# An antibody Fv against a DUF7674 domain-containing protein

The starting design is an antibody Fv that sits across a helical surface of its target, a DUF7674 domain-containing protein. Nothing here is measured experimentally: structures and binding effects alike are computational predictions.

Target sequence: MADDDAMTPEELLGRLVRLFPDFAEYWNGPDNDERDSDGSFTLHGAFGEFSAYFCERYEELPAERVQALAWLLSECMADPDSDLDDAAASGFLENVAAERFHGDFERYLIGRPLEFYAQWGEGQGL

Starting design: VH: EVQLVESGGGLVQPGGSLRLSCAASGFTISDAWMHWVRQAPGKGLEWVASIVLVYNLIYYADSVKGRFTISADTSKNTAYLQMNSLRAEDTAVYYCARERESEDYPEGLDYWGQGTLVTVSS VL: DIQMTQSPSSLSASVGDRVTITCRASQSINIFLAWYQQKPGKAPKLLIYSADNLESGVPSRFSGSRSGTDFTLTISSLQPEDFATYYCQQDLKFPFTFGQGTKVEIK

Folding the sequences together gives this model.
Amino acid sequence: MADDDAMTPEELLGRLVRLFPDFAEYWNGPDNDERDSDGSFTLHGAFGEFSAYFCERYEELPAERVQALAWLLSECMADPDSDLDDAAASGFLENVAAERFHGDFERYLIGRPLEFYAQWGEGQGL
Amino acid sequence: EVQLVESGGGLVQPGGSLRLSCAASGFTISDAWMHWVRQAPGKGLEWVASIVLVYNLIYYADSVKGRFTISADTSKNTAYLQMNSLRAEDTAVYYCARERESEDYPEGLDYWGQGTLVTVSS
Amino acid sequence: DIQMTQSPSSLSASVGDRVTITCRASQSINIFLAWYQQKPGKAPKLLIYSADNLESGVPSRFSGSRSGTDFTLTISSLQPEDFATYYCQQDLKFPFTFGQGTKVEIK
């Protein structure tokens, strides 16, 4: 682990918007309350807002970008004791796991993201 | 037509400061990602800093973090790079470049200025 | 940081030749790779974005492709105006990083 490789909330947001440029509507929209009055936000806030975007837009998203997101999740969850892991798991994967596309998205995931995501989807039937 | 015009380069001693300007026309900088890229004489390209006005975000290369400050003045449609504590290794042509916001995917750095030379020498 | 390694560093070719330049990313960058052309004394010019999309106004003899982390710029029939230095760049994540460049010279 190198401290200079730790992903900040700003770096996470940059990664997400580069993969999904139209996420800007959600992030800058009136319903985004994950930003504080000074414009600051957290890893959980970024993933949380992104999860709303992802759930709404999934069927329109290019497979290449969804695959890149899956790899980003693997990067984020490399250290299971980190704040970044917790944000990816509880801020994103948990929110997405109950959606109708659960099984389709699951096929992009490997390793710890898959292990976490699959547990939330077991017994849902869909 | 889209144009970017850099200015503010020159000769400065180590430890000195310069402020570069990137005047944009033909588009509104608040609709774009603005970048600074430098090229040392005879060398390749190195990304320096970005300002992403749509998201109110700023990024810096590690080599300039704490010394350089990127900013923008939307009323003048101009981006800036304030360079402090300059070192010999900062000697380069500095380009500003635009990345147009896309609904689908990044479209690369599609417009570049002509560049402005910064020379840091005793 | 993502290292971009170009090869070759330089090549000599004749007008009409097929030219291939490769760029390897040190980790996965999906399709987030751009190619630039730079002539002496000039700013870089975007040729290809997102690995294989031709920028408007760029001749169709230029094309891009990828295989995993290996990316290729191809010039199908080299023209006199194509003698320049070519750079790849990953634009997936900050810091953006460029390859060291490939100089294409007239034989």

Numbering runs sequentially along each chain, not by an antibody scheme. Binder residues carry the label VH or VL, and unlabelled residues belong to the target.

The target's Arg18 forms salt bridges with VH Glu99 and VL Asp91, while VH Trp33, VH Pro106, VL Phe32 and VL Phe96 gather around it. To one side, VH Tyr55 lies against Val17, Ala24 and Trp27, and VH Leu57 and VH Tyr59 reach Glu10. To the other, VL Ser28 meets Trp71, VL Arg66 pairs with Glu64, and VL Lys93 pairs with Glu75 close to the like-charged Arg15.

## CDR-H2 and the aromatic side chains

The first variant combines VH Leu57Ile, VH Tyr59His and VL Phe96Thr, and its predicted binding falls far behind that of the starting design. Originally, VH Leu57 touches Glu10, Leu13 and Phe41, VH Tyr59 hydrogen-bonds to the Glu10 backbone, and VL Phe96 rests against Arg18. The variant cannot be placed reliably on the target, so its contacts are unknown.

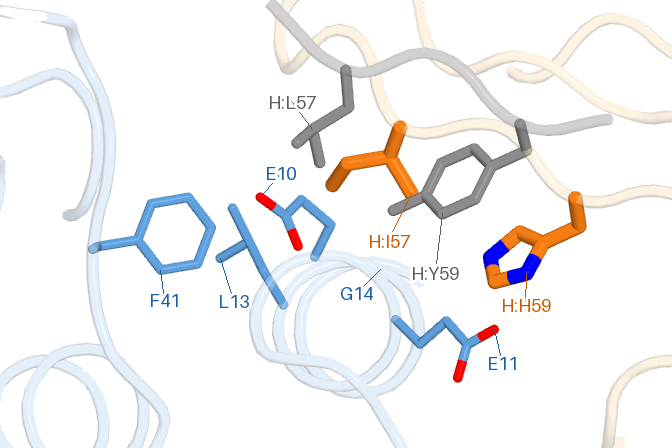
VH Leu57Ile and VH Tyr59His, with old side chains in gray, new ones in orange, and the target's Glu10, Glu11, Leu13, Gly14 and Phe41 in blue. Each close-up shows one of several predicted models, with close polar atoms joined by dashes; the text goes by what most predictions agree on, which may be fewer bonds.

For VH Tyr105Ile, VL Leu92Thr and VL Phe96Gly, the computed verdict is strongly detrimental. VL Leu92 only grazes the target, but the two rings that are removed lie against Arg65 and Arg18, respectively. No dependable pose emerges, perhaps because those arginines lose their aromatic partners.

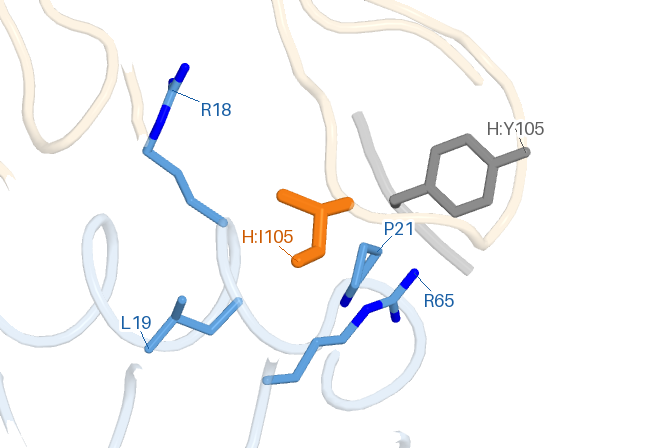
VH Tyr105Ile beside the target's Arg18, Leu19, Pro21 and Arg65.

With VL Phe32Trp and VL Phe96Tyr in place, the Fv is expected to bind far worse. Both phenylalanines contact Arg18, and VL Phe32 also meets Leu19. Although the replacements are aromatic, the binding mode becomes uncertain, suggesting little room for a larger ring or an added hydroxyl.

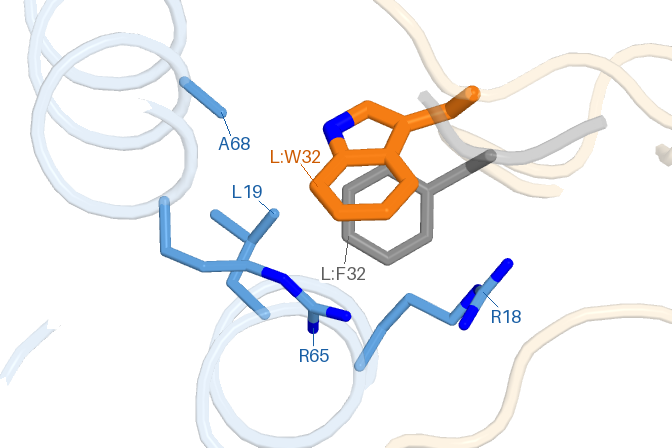
VL Phe32Trp with the target's Arg18, Leu19, Arg65 and Ala68.

## The CDR-H3 loop

Together, VH Glu99Asp, VH Arg100Lys and VH Asp104Leu appear to impair modelled binding. The shorter acid still reaches Arg18, and neither residue at VH 100 holds a steady contact. However, the backbone hydrogen bonds from VH 104 to Arg65 and from VH Val54 to Asn28 disappear. New VL packing against Glu64 and Ala68 seems not to compensate, and the start remains the working design.

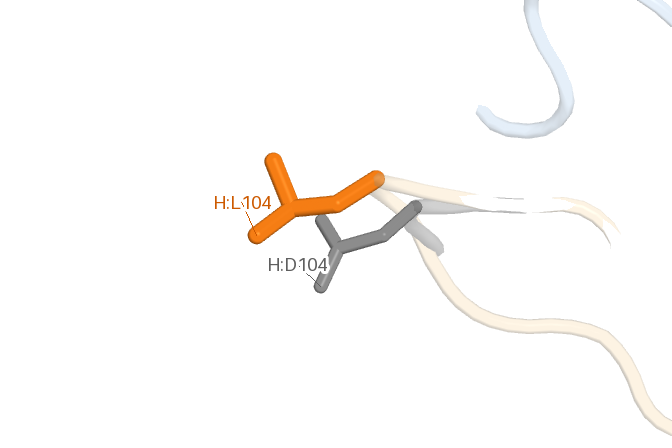
VH Asp104Leu, with no target residue near enough to be drawn.

Predicted binding by the VH Glu99Phe and VH Asp104Gly variant surpasses that of the working design. The phenylalanine trades a salt bridge for packing against Arg18, which still pairs with VL Asp91. The glycine only brushes Pro21, but its flexibility may let the loop resettle: VH Tyr105 gains Pro21 and Pro62, and VH Pro106 exchanges packing for a backbone hydrogen bond to Arg18. VL Phe96 eases away from that arginine. Both substitutions are carried forward, their separate contributions unknown.

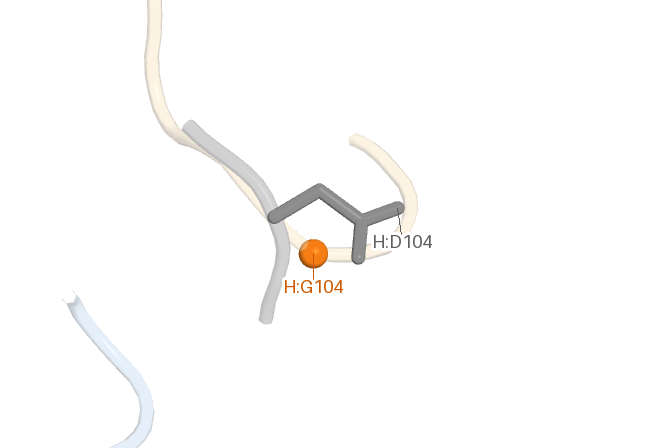
VH Asp104Gly, with no target residue within drawing distance.

## Around Val17, Arg18 and Trp71

The combination of VH Tyr55Phe, VH Tyr105Trp and VL Phe32Pro is computed to be detrimental. Without its hydroxyl, VH 55 loses hydrogen bonds to the backbone of Pro21 and Ala24. The tryptophan leaves Pro21, Pro62 and Arg65 for Arg18 and Leu19, while the proline makes no lasting contact. A salt bridge from VH Glu107 to Arg65 also goes.

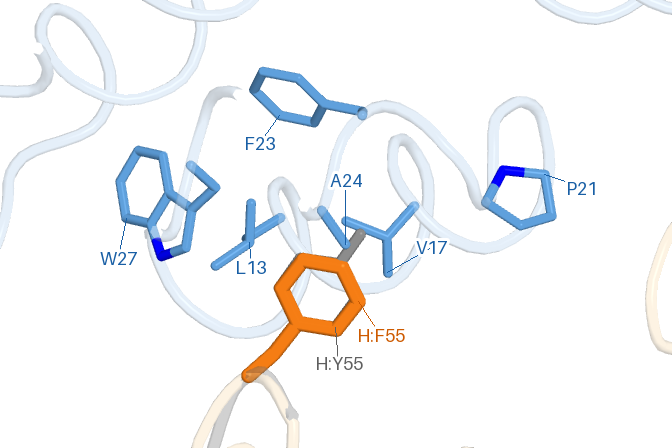
VH Tyr55Phe among the target's Leu13, Val17, Pro21, Ala24 and Trp27.

Carrying VH Tyr59Pro, VL Phe32Leu and VL Asp91Leu, the binder is predicted to bind far worse, and it finds no reliable pose. In the working design, VL Asp91 supplies the remaining salt bridge to Arg18, which leucine cannot replace. Losing the VL Phe32 ring or constraining the backbone with proline could add to the cost.

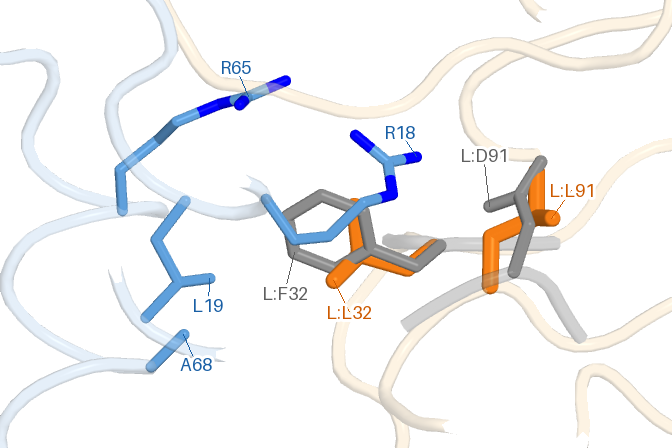
VL Phe32Leu and VL Asp91Leu laid onto the earlier pose, near the target's Arg18, Leu19, Arg65 and Ala68.

VH Val54Lys with VL Asn30Leu appears to weaken predicted binding. The lysine gains contact with Ala24 and a backbone hydrogen bond to Asn28. The leucine lies against Glu64, Ala68 and Trp71 but lacks the asparagine's hydrogen bond to the Glu64 backbone. With gains as well as a loss, the contacts do not clearly explain the result.

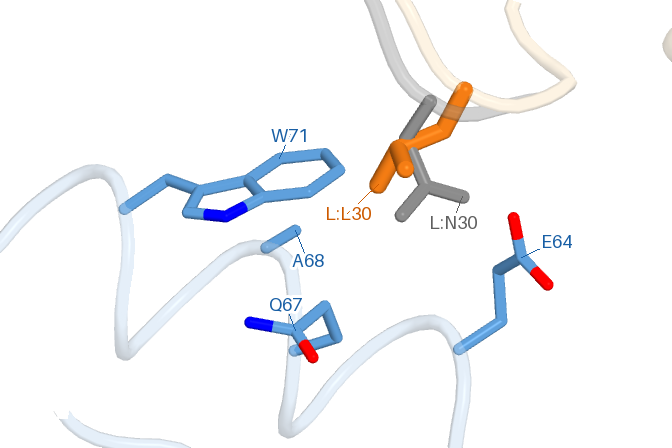
VL Asn30Leu facing the target's Glu64, Gln67, Ala68 and Trp71.

Modelled binding by the VH Trp33Phe and VH Tyr55Arg variant trails the working design's by a wide margin. VH Trp33 spans Val17 and Arg18, and VH Tyr55 covers the nonpolar patch of Leu13, Val17, Ala24 and Trp27. There is no trustworthy new pose, but a smaller ring and a charged side chain plausibly suit this surface poorly.

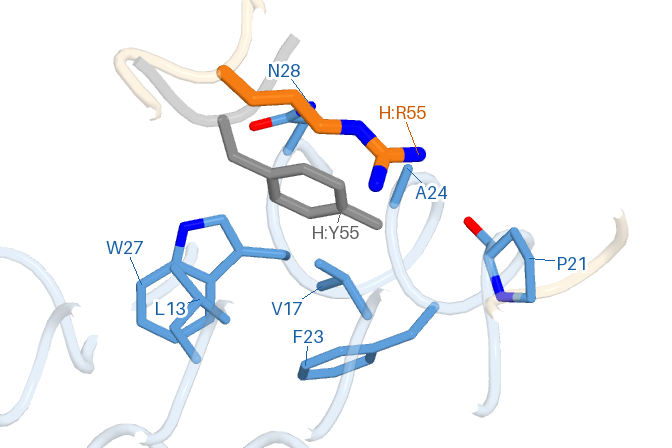
VH Tyr55Arg overlaid on the earlier pose, with the target's Leu13, Val17, Ala24 and Trp27.

For VH Val54Ile and VH Leu57Ile, the prediction is strongly unfavorable, with no settled placement. In the working design, VH Val54 merely skims Asn28 and VH Leu57 touches Glu10, so these contacts hardly account for so large an effect. Isoleucine branches closer to the backbone than leucine does, and even such conservative substitutions can alter local shape.

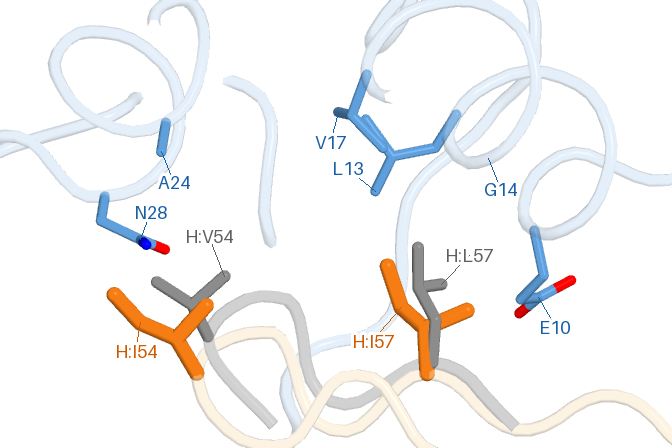
VH Val54Ile and VH Leu57Ile on the earlier pose, beside the target's Glu10, Leu13, Val17, Ala24 and Asn28.

## CDR-L3 and the neighboring loops

With VH Tyr55Phe, VL Asp91Asn and VL Phe96Asp, the Fv is expected to bind less well. VH 55 again keeps its nonpolar packing but loses its hydrogen bonds. VL Asn91 retains the backbone hydrogen bond to Arg18, while the salt bridge passes to VL Asp96. CDR-H3 contacts also rearrange, and VH Glu107 parts from Arg65.

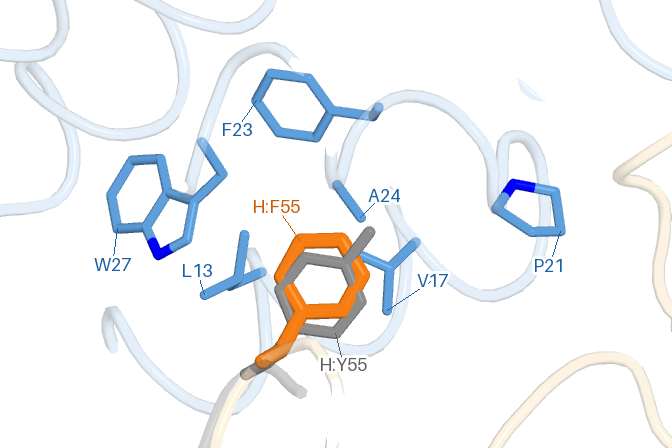
VH Tyr55Phe with the target's Leu13, Val17, Pro21, Phe23, Ala24 and Trp27.

VH Leu57Lys with VL Phe32Leu appears to impair computed binding severely. Lysine might seem a natural partner for the nearby Glu10, but no credible pose shows such a pairing. Leucine, meanwhile, lacks the flat face that VL Phe32 offers to Arg18, Leu19 and Arg65. Either substitution could be responsible.

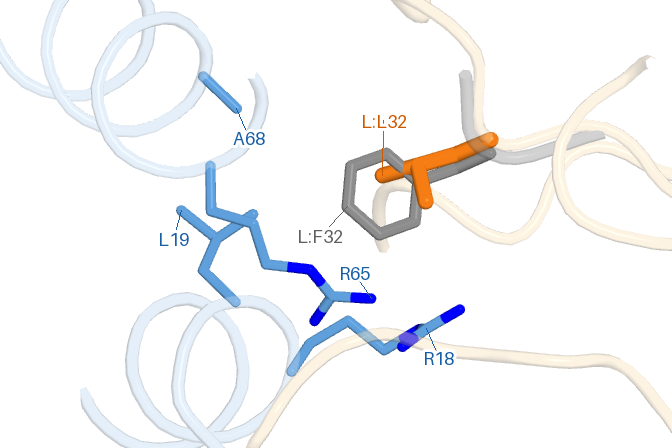
VL Phe32Leu placed on the earlier pose, with the target's Arg18, Leu19, Arg65 and Ala68.

Predicted binding by the VH Tyr105Asn and VL Asp91Gln variant falls far short of the working design's. One substitution removes the ring lying across Pro21, Pro62 and Arg65, and the other removes the charge facing Arg18. The new contacts cannot be assigned, but neutral amides probably replace neither role.

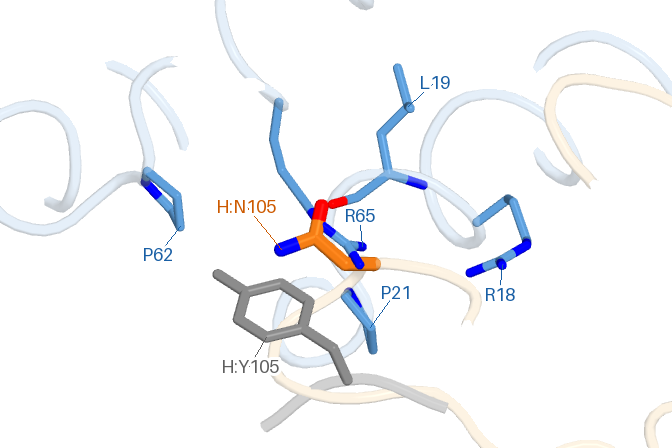
VH Tyr105Asn superimposed on the earlier pose, near the target's Arg18, Leu19, Pro21, Pro62 and Arg65.

The computed verdict on VH Tyr55Phe with VL Asp91Asn is strongly detrimental, and the pose is unresolved. The same pair, accompanied earlier by VL Phe96Asp, keeps a pose and suffers less. That comparison isolates VL Asp96 and suggests that an acid beside Arg18 partly makes up for losing the one at VL 91.

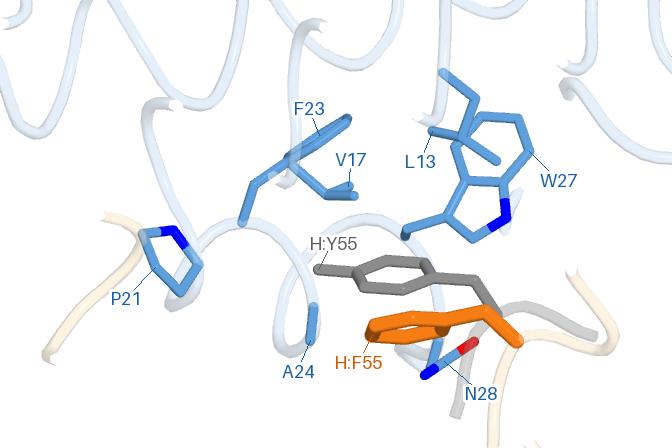
VH Tyr55Phe set onto the earlier pose, among the target's Val17, Pro21, Ala24, Trp27 and Asn28.

## Across the VH and VL surfaces

With VH Phe99Glu, VH Arg100Ala and VL Asn30Gly in place, the binder is predicted to bind better. The restored glutamate renews its salt bridge to Arg18, VH 100 still has no steady contact, and VL Gly30 only brushes Trp71. CDR-H2 also resettles: VH Leu57 leaves Glu10 for Gly14 and Val17, VH Tyr59 gains Gly14, and VH Tyr55 gives up Trp27 and its hydrogen bond to Ala24. No single substitution can take the credit, and all three enter the working design.

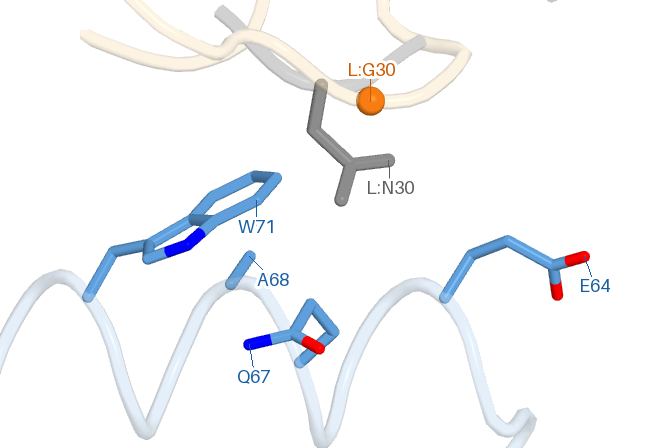
VL Asn30Gly opposite the target's Glu64, Gln67, Ala68 and Trp71.

VH Tyr59Asp, VH Tyr105Trp and VL Phe96Leu together appear to reduce modelled binding sharply. The tryptophan keeps the tyrosine's partners, but VH Asp59 loses both packing and hydrogen bonding at Gly14. VL Leu96 scarcely reaches Arg18, and the VL Asp91 salt bridge breaks. These losses at Gly14 and Arg18 are the likelier explanation.

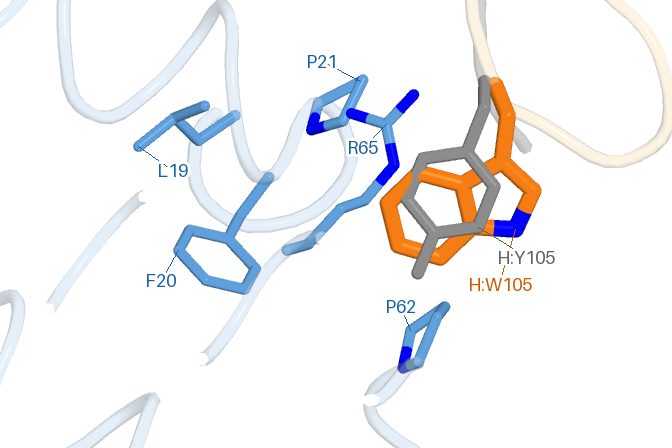
VH Tyr105Trp alongside the target's Leu19, Phe20, Pro21, Pro62 and Arg65.

Expected binding by the VH Tyr55Ile, VL Phe32Gly and VL Asp91Leu variant lags far behind the working design's. The isoleucine still finds nonpolar partners, but the glycine abandons Glu64, Arg65 and Ala68. VL Leu91 keeps the backbone hydrogen bond to Arg18 without the salt bridge. The whole Fv shifts, separating VH Leu57 from Val17 and VH Tyr59 from Gly14.

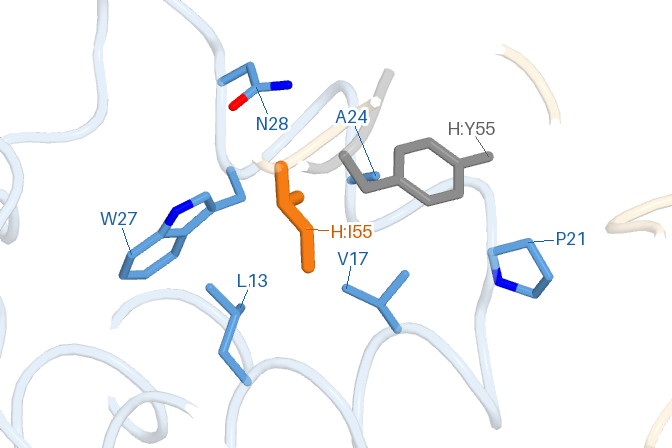
VH Tyr55Ile near the target's Leu13, Val17, Pro21, Ala24, Trp27 and Asn28.

## The whole interface

The best design overall carries VH Arg100Ala, VH Asp104Gly and VL Asn30Gly, with VH 99 back to its original glutamate. It is predicted to bind far better than the start, and its interface is modelled with confidence.

Final design: VH: EVQLVESGGGLVQPGGSLRLSCAASGFTISDAWMHWVRQAPGKGLEWVASIVLVYNLIYYADSVKGRFTISADTSKNTAYLQMNSLRAEDTAVYYCAREAESEGYPEGLDYWGQGTLVTVSS VL: DIQMTQSPSSLSASVGDRVTITCRASQSIGIFLAWYQQKPGKAPKLLIYSADNLESGVPSRFSGSRSGTDFTLTISSLQPEDFATYYCQQDLKFPFTFGQGTKVEIK

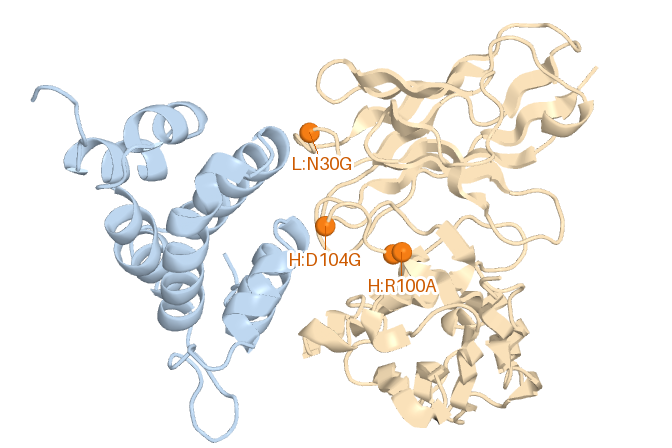
The final complex, with the target in pale blue, the binder in pale orange, and side chains that differ from the start as orange spheres.

The predictions favor a binder that surrounds the target's Arg18 with both negative charge and rings. VL Asp91 and VH Glu99 supply the acids, although VH 99 also accommodates phenylalanine. VH Trp33, VH Pro106 and VL Phe96 supply surfaces suited to arginine's long chain and flat guanidinium group.

On the flanks, the predictions favor tyrosine at VH 55 over Val17, Pro21 and Ala24, with leucine at VH 57 and tyrosine at VH 59 near Gly14. They also favor tyrosine at VH 105 and phenylalanine at VL 32, both against Arg65. Small residues suit VH 100, VH 104 and VL 30, where they make little direct contact and may help their neighbors settle.

The changes to avoid are neutralizing VL Asp91, replacing VH Leu57, and altering the contacting aromatics, even conservatively. Because the substitutions come in groups, these preferences describe patterns across variants more firmly than the effect of any one residue.